Substitutions in a minibinder against a Campylobacterales protein

The target is a dinitrogenase iron-molybdenum cofactor biosynthesis domain-containing protein from Campylobacterales.

Target sequence: MNRIVFPTNENMSYLSKVESSFEESNYLTVLDVTGQNITEVKLIKNTHPHTSDDIIKECKENHFNVLILPNKENLPIEELKENGTSVFIATEHKNVLSTFSDFVQDKLIKVK

Starting binder sequence: SKKEQLRELRKELRMAKASEAFMINHLNDMIRDTKKYGGPDAKKHIKELRKAIKQVIRMKKRQKKTIKRRIKAVKAQ

Predicted starting complex, target first:
């Protein structure tokens, strides 16, 4: 089972738009995935981590294996990877469902 | 082995069907909630939710077709 996390401002589950900022979005939308299959969808209120260490701690404690968003700026990419979180680049202005569909079709660029 | 590959592929197919049902049930629950509490944008949101159901069906149809093709390929070896 993998946990895939998206920064979102809306509480619309799969329809929520994927936002650019991991730390500034209102929520995190989390998919529990086995293979290519979504088995659960959760909404978490964003804690707004201020430092790289806080971002890493949050991803580790929540077991986020994959983070998908349009902009990798200000993310500690190498430390996230070392702690089990891979980052992928989303297309702007798409929702969670469309972005997940792109992800399972290998259409997204993995950072590094 | 070939037999293990087929077992895993058949399991993937069952899981794809179960995930499809889960996602559609979740979206239908959201439609029901939107009809009950949706406010002035309810009709627009329901339209978007119905489009999402169609998207799920298309996405899962593609996934299932790919799994079925792999099953045929393994059987042909």

Nothing here is measured in the laboratory: all structures and effects on binding are computed predictions.

The predicted affinity of the Gln55Leu variant, set against the starting binder, comes out ahead. In binder helix 2, Gln55 lies against target Leu97 and hydrogen bonds to target Ser98. Leucine gives up the bond but keeps the Leu97 contact, which suggests that this target helix prefers a nonpolar partner. Binder Met59 also gains target Phe100, and binder Lys60 and Gln63 reach target Gln36, while binder Ala52 draws back from target Leu15. This design becomes the running best.

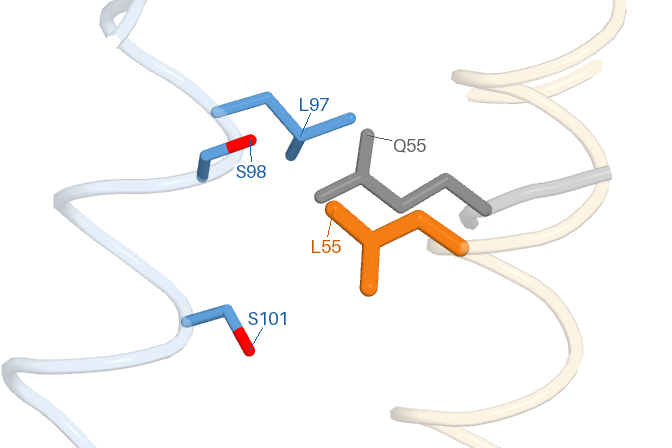
Gln55Leu, with the old side chain in gray, the new one in orange and target Leu97, Ser98 and Ser101 in blue. The close-ups each come from a single predicted structure, whose polar contacts are dashed; only those that persist from model to model count as bonds in the text.

The Glu48Gln+Arg62Asn variant should bind the target less tightly than the running best. In helix 2, Gln48 settles against target Leu15, which glutamate only grazes, but Asn62 loses the contact arginine makes with target Gln105. The shorter reach at position 62 may be the cost, although the two effects are not separated.

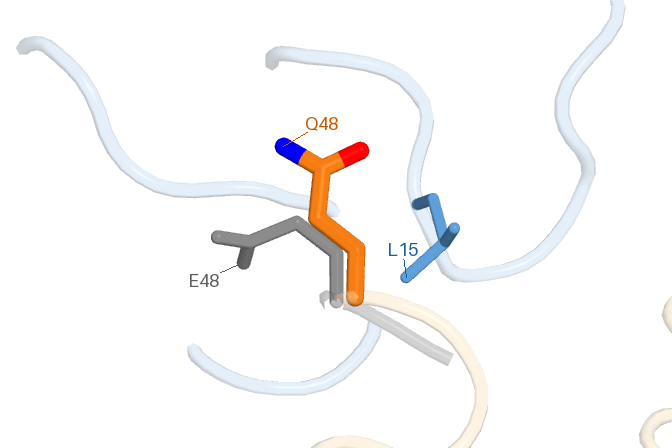
Glu48Gln beside target Leu15.

The substitution Leu55Glu is predicted to underperform the running best. Glutamate still touches target Leu97 and restores the hydrogen bond to target Ser98. Both glutamine and glutamate make that bond and both trail leucine, so it probably does not repay the cost of partly burying a polar group.

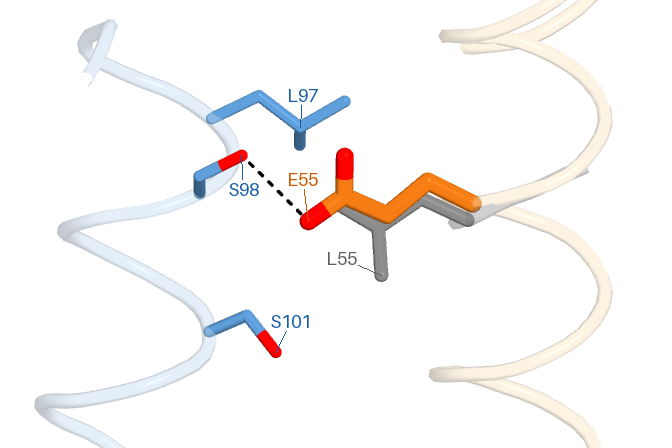
Leu55Glu with target Leu97, Ser98 and Ser101.

His26Tyr+Leu27Phe, in helix 1 of the binder, strengthens predicted binding. His26 hydrogen bonds to target Tyr14 and touches target Val41, whereas Tyr26 rests on Tyr14 and bonds to target Ser13. Phe27 keeps leucine's contact with Tyr14 and also reaches target Leu97. The larger aromatic rings plausibly cover this surface better, though neither can be credited alone. Binder Met15 and Phe22 lose target Thr34 and Thr39, respectively, and binder Ser19 loses its hydrogen bond to the backbone of target Ile38. Both substitutions are carried forward.

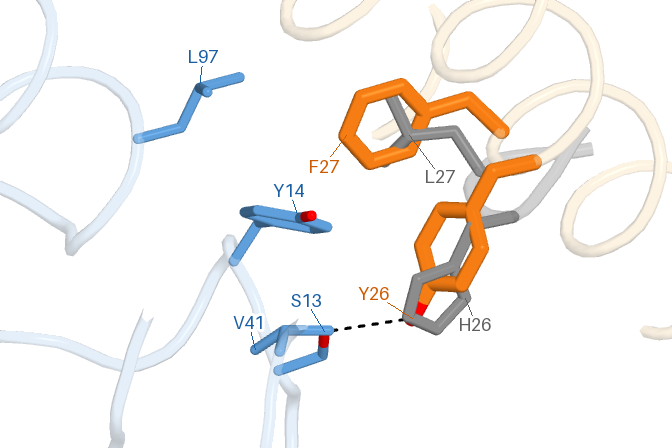
His26Tyr+Leu27Phe with target Ser13, Tyr14, Val41 and Leu97.

The Ser19Asn variant is expected to bind the target better than the running best. At this helix 1 position, serine now only touches target Asn37. Asparagine keeps that contact and recovers the bond to the backbone of target Ile38, probably because its amide reaches farther toward the strand. Binder Phe22 and Tyr26 also regain target Thr39 and Val41, respectively. The substitution is retained.

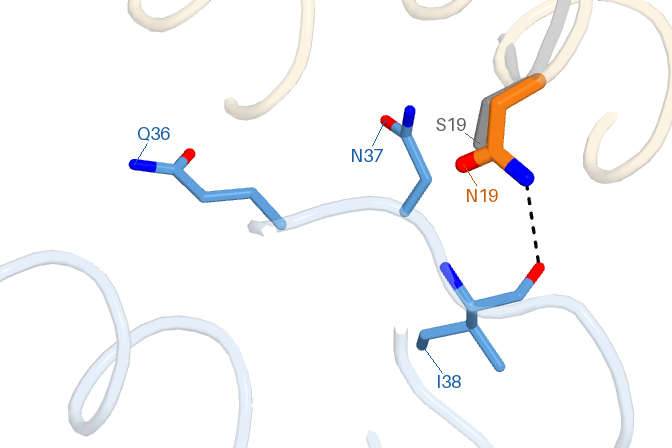
Ser19Asn with target Gln36, Asn37 and Ile38.

The computed affinity of the Arg62Tyr+Gln63Ser variant comes out far behind that of the running best. In helix 2, Tyr62 keeps target Gln105 and adds target Val104. Ser63 hydrogen bonds to target Gln36 but lacks glutamine's bond to target Asn37, and binder Phe22, Tyr26 and Met59 each lose a partner. New nonpolar contacts from binder Val56 and Met59 apparently do not compensate. This design alone cannot apportion the loss between its substitutions.

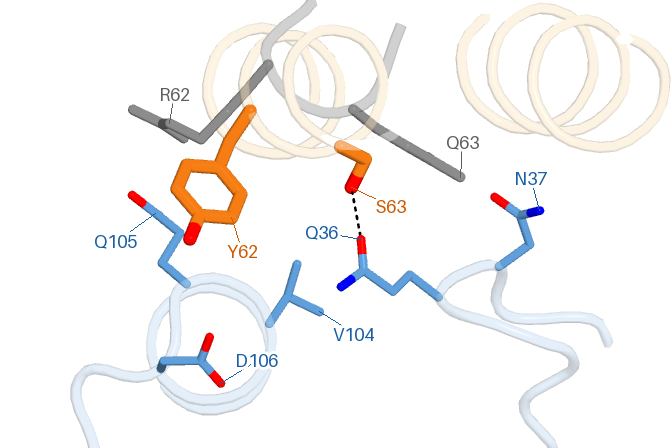
Arg62Tyr+Gln63Ser with target Gln36, Asn37, Val104 and Gln105.

The Lys60Leu variant should bind much less tightly than the running best. From helix 2, Lys60 hydrogen bonds to target Asn37 and to the backbone of target Gln36. A leucine side chain can make neither bond, which is a likely cause, but the variant cannot be placed reliably on the target, so its contacts are unknown.

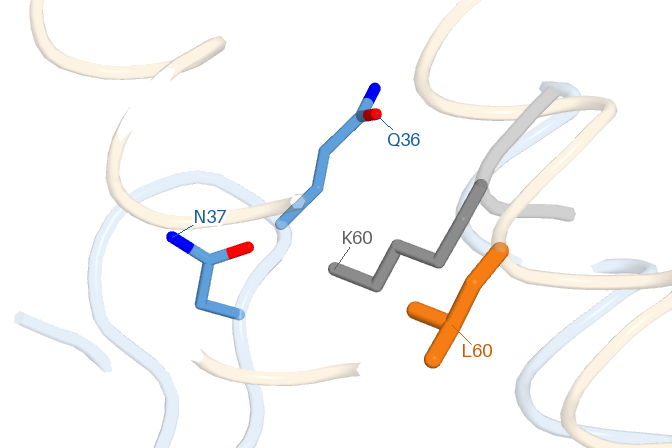
Lys60Leu with target Gln36 and Asn37.

The substitution set Leu49Gln+Ala52Phe is predicted to underperform the running best by a wide margin. In helix 2, Leu49 rests on target Leu15, whereas Gln49 finds no lasting partner. Ala52 only skims target Leu15 and Leu97, while Phe52 presses on both and on target Asn95, and binder Leu55 loses target Ser101. The ring may crowd a close-fitting site, but its effect is not isolated from that of the glutamine.

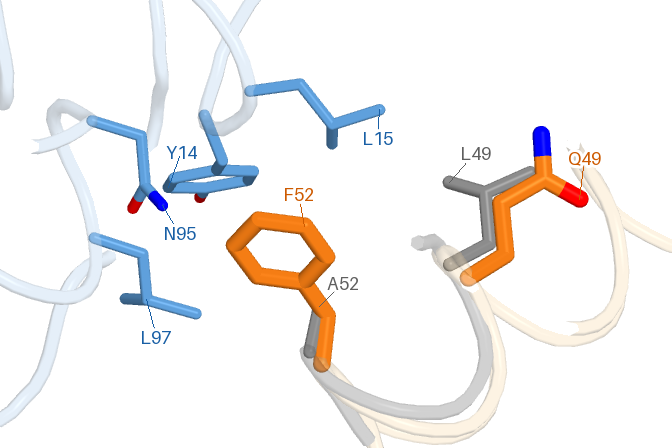
Leu49Gln+Ala52Phe with target Tyr14, Leu15, Asn95 and Leu97.

Ala16Leu, in helix 1 of the binder, greatly weakens modelled binding. Alanine and leucine alike just brush target Asn37, so the local contacts do not explain the result. Binder Phe22, Tyr26 and Met59 lose target Thr39, Val41 and Leu97, respectively, which may reflect a shift in how the binder sits.

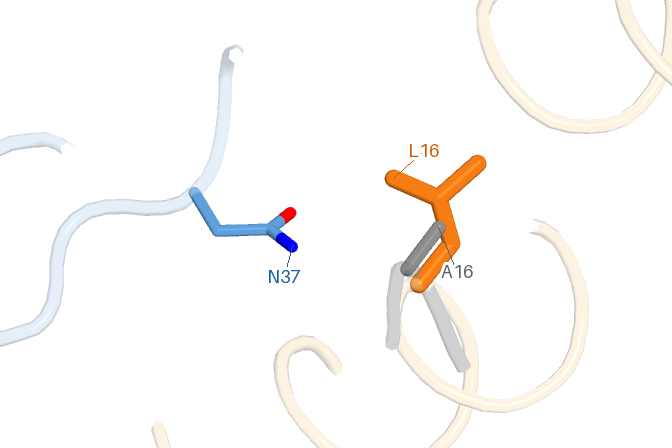
Ala16Leu beside target Asn37.

The Gln63Ser variant is expected to bind far worse than the running best. Gln63 lies along target Gln36 and hydrogen bonds to target Asn37, whereas serine hardly reaches Gln36 and loses the bond. A polar group alone thus seems insufficient without the length to deliver it. This substitution could account for the earlier Arg62Tyr+Gln63Ser result, though that does not show the tyrosine to be harmless.

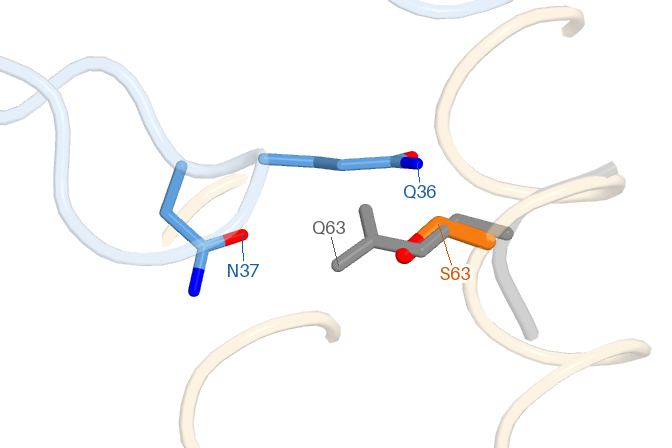
Gln63Ser with target Gln36 and Asn37.

The predicted affinity of the Leu49Ala variant, set against the running best, comes out about even. Alanine gives up most of leucine's contact with target Leu15, but binder Met30 now meets that residue and may make up the difference. The running best keeps Leu49.

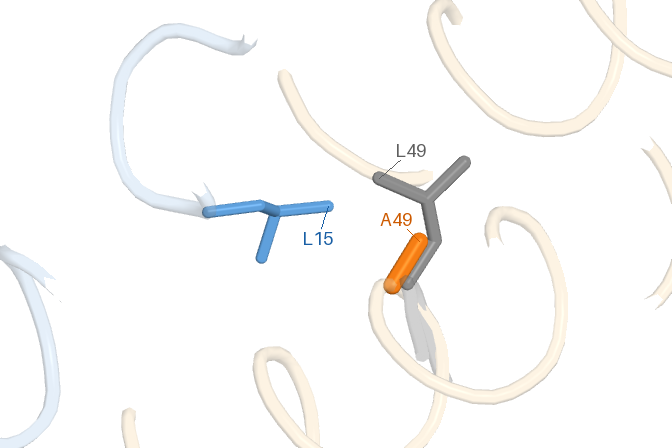
Leu49Ala beside target Leu15.

The Asn19Phe variant should bind far less tightly than the running best. Phenylalanine still touches target Asn37, but its ring cannot hydrogen bond to the backbone of target Ile38. Binder Phe22 and Met23 lose target Thr39 and Ile38, and binder Tyr26 loses its bond to target Ser13, suggesting that helix 1 loosens over several turns.

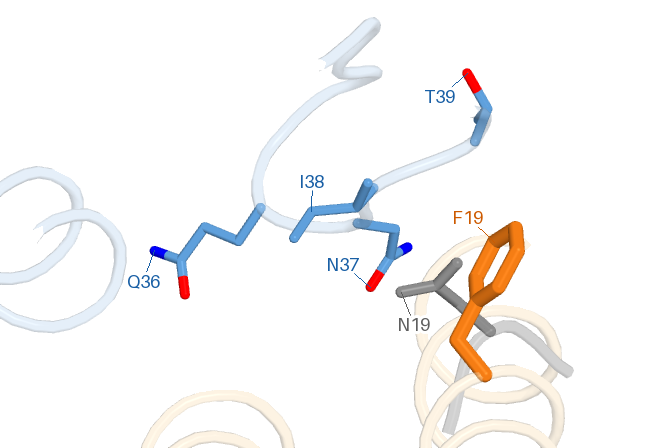
Asn19Phe with target Gln36, Asn37, Ile38 and Thr39.

The substitution Lys60Tyr is predicted to fall far short of the running best. The complex is too uncertain to show what replaces lysine's bonds to target Gln36 and Asn37. Together with Lys60Leu, this suggests that the site favors a flexible, positively charged hydrogen bond donor, for which neither a nonpolar chain nor a hydroxyl on a rigid ring can stand in.

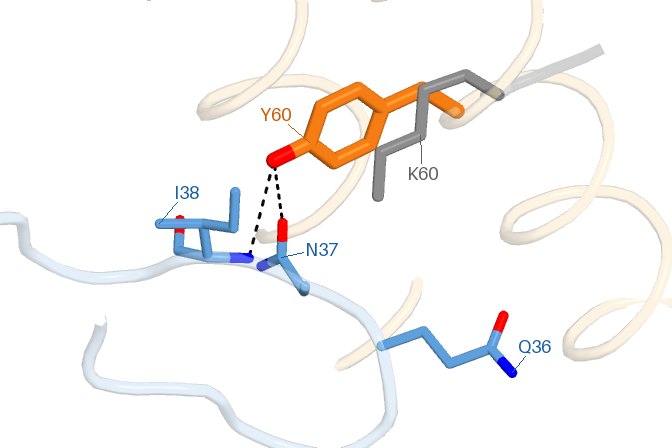
Lys60Tyr with target Gln36, Asn37 and Ile38.

Ala52Val in the binder sharply weakens predicted binding. Valine makes fuller contact with target Leu15 than alanine does, but binder Phe22, Tyr26 and Phe27 lose target Thr39, Val41 and Leu97, respectively. Both designs that enlarge position 52 fare badly, consistent with limited room there. Valine's lower helix propensity may also contribute.

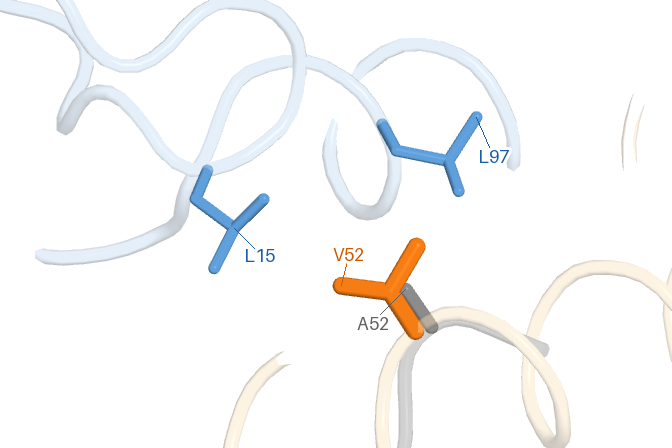
Ala52Val with target Leu15 and Leu97.

The Asn19His variant is expected to bind worse than the running best. Histidine preserves the contact with target Asn37 and the bond to the backbone of target Ile38, and it also leans on Ile38. However, binder Phe22, Met23 and Tyr26 lose contacts along the same target strand. The retained bond may explain why the loss is smaller than with phenylalanine, while the ring may still displace the helix.

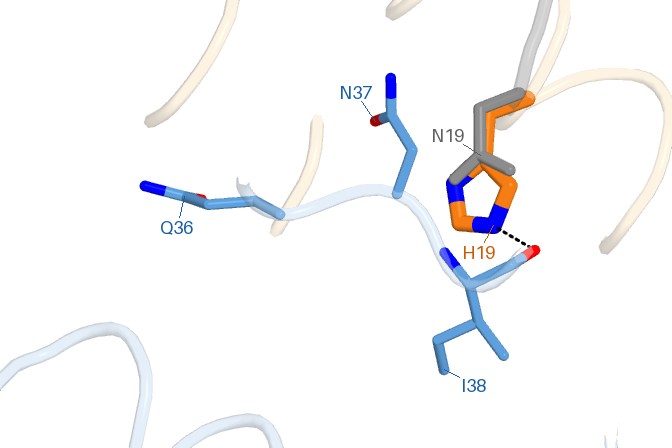
Asn19His with target Gln36, Asn37 and Ile38.

The computed affinity of the Asn19Asp variant comes out far behind that of the running best. Aspartate stays against target Asn37 but makes no bond to target Ile38. Binder Phe22, Met23 and Tyr26 again lose strand contacts, although binder Phe27 and Val56 gain target Leu15 and Leu97, respectively. Aspartate matches asparagine in size, so the likely cause is its negative charge or its lack of a side-chain hydrogen bond donor.

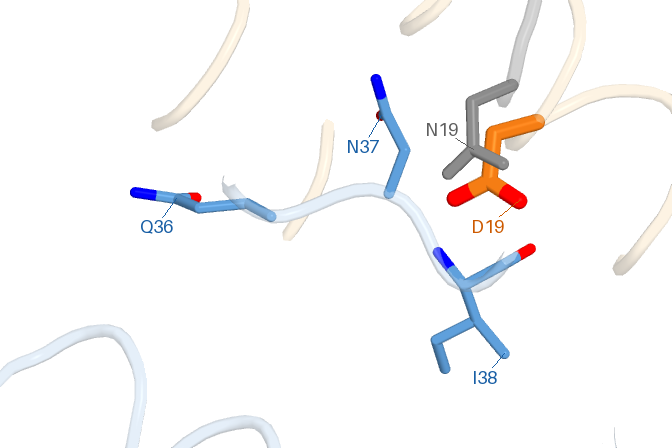
Asn19Asp with target Gln36, Asn37 and Ile38.

The Leu49Phe+Arg62Tyr variant should bind much less tightly than the running best. Phe49 and Tyr62 keep their predecessors' partners, target Leu15 and Gln105. Binder Met59 exchanges target Leu97 for Val104, and binder Phe22 and Tyr26 lose target Thr39 and Val41. One or both rings may shift the binder, but neither substitution is tested alone.

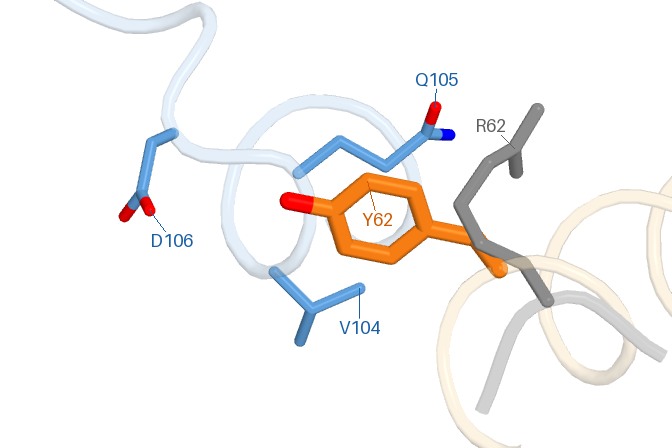
Arg62Tyr with target Val104, Gln105 and Asp106.

The best design overall is Ser19Asn+His26Tyr+Leu27Phe+Gln55Leu. It is predicted to bind far better than the starting binder, and its interface is modelled with confidence.

Final binder sequence: SKKEQLRELRKELRMAKANEAFMINYFNDMIRDTKKYGGPDAKKHIKELRKAIKLVIRMKKRQKKTIKRRIKAVKAQ

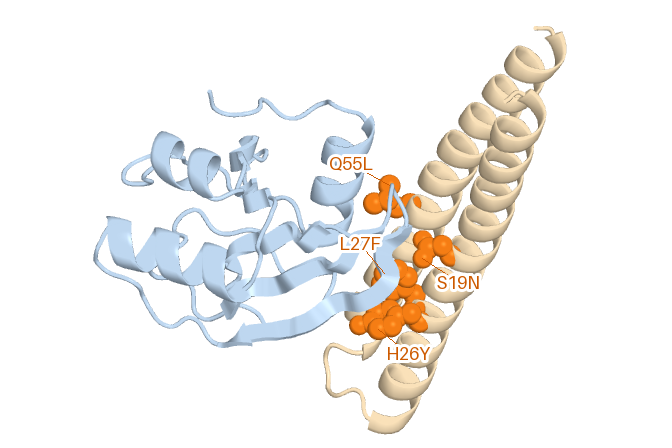
The final complex, with the target in pale blue, the binder in pale orange and the side chains that differ from the start as orange spheres.

The predictions favor a binder that meets target Gln36, Asn37 and Ile38 with hydrogen bond donors of suitable length: a compact neutral amide at position 19, lysine at 60 and glutamine at 63. Binder Phe22 and Met23 continue the interface along the target strand. Around target Tyr14, the favored residues are the aromatic pair Tyr26 and Phe27, tested only together. Target Leu97 is best met by a nonpolar residue such as Leu55, alongside binder Phe27 and Met59. Binder Arg62 reaches target Gln105, and every design replacing it falls behind, though always with a second substitution present.

The predictions disfavor rings or a negative charge at binder position 19, glutamine or glutamate at 55, leucine or tyrosine at 60, and a short side chain at 63. They favor keeping alanine at positions 16 and 52, while position 49 accepts leucine or alanine. Added bulk at these three positions is best avoided, since each design that introduces it loses modelled contacts elsewhere in the interface.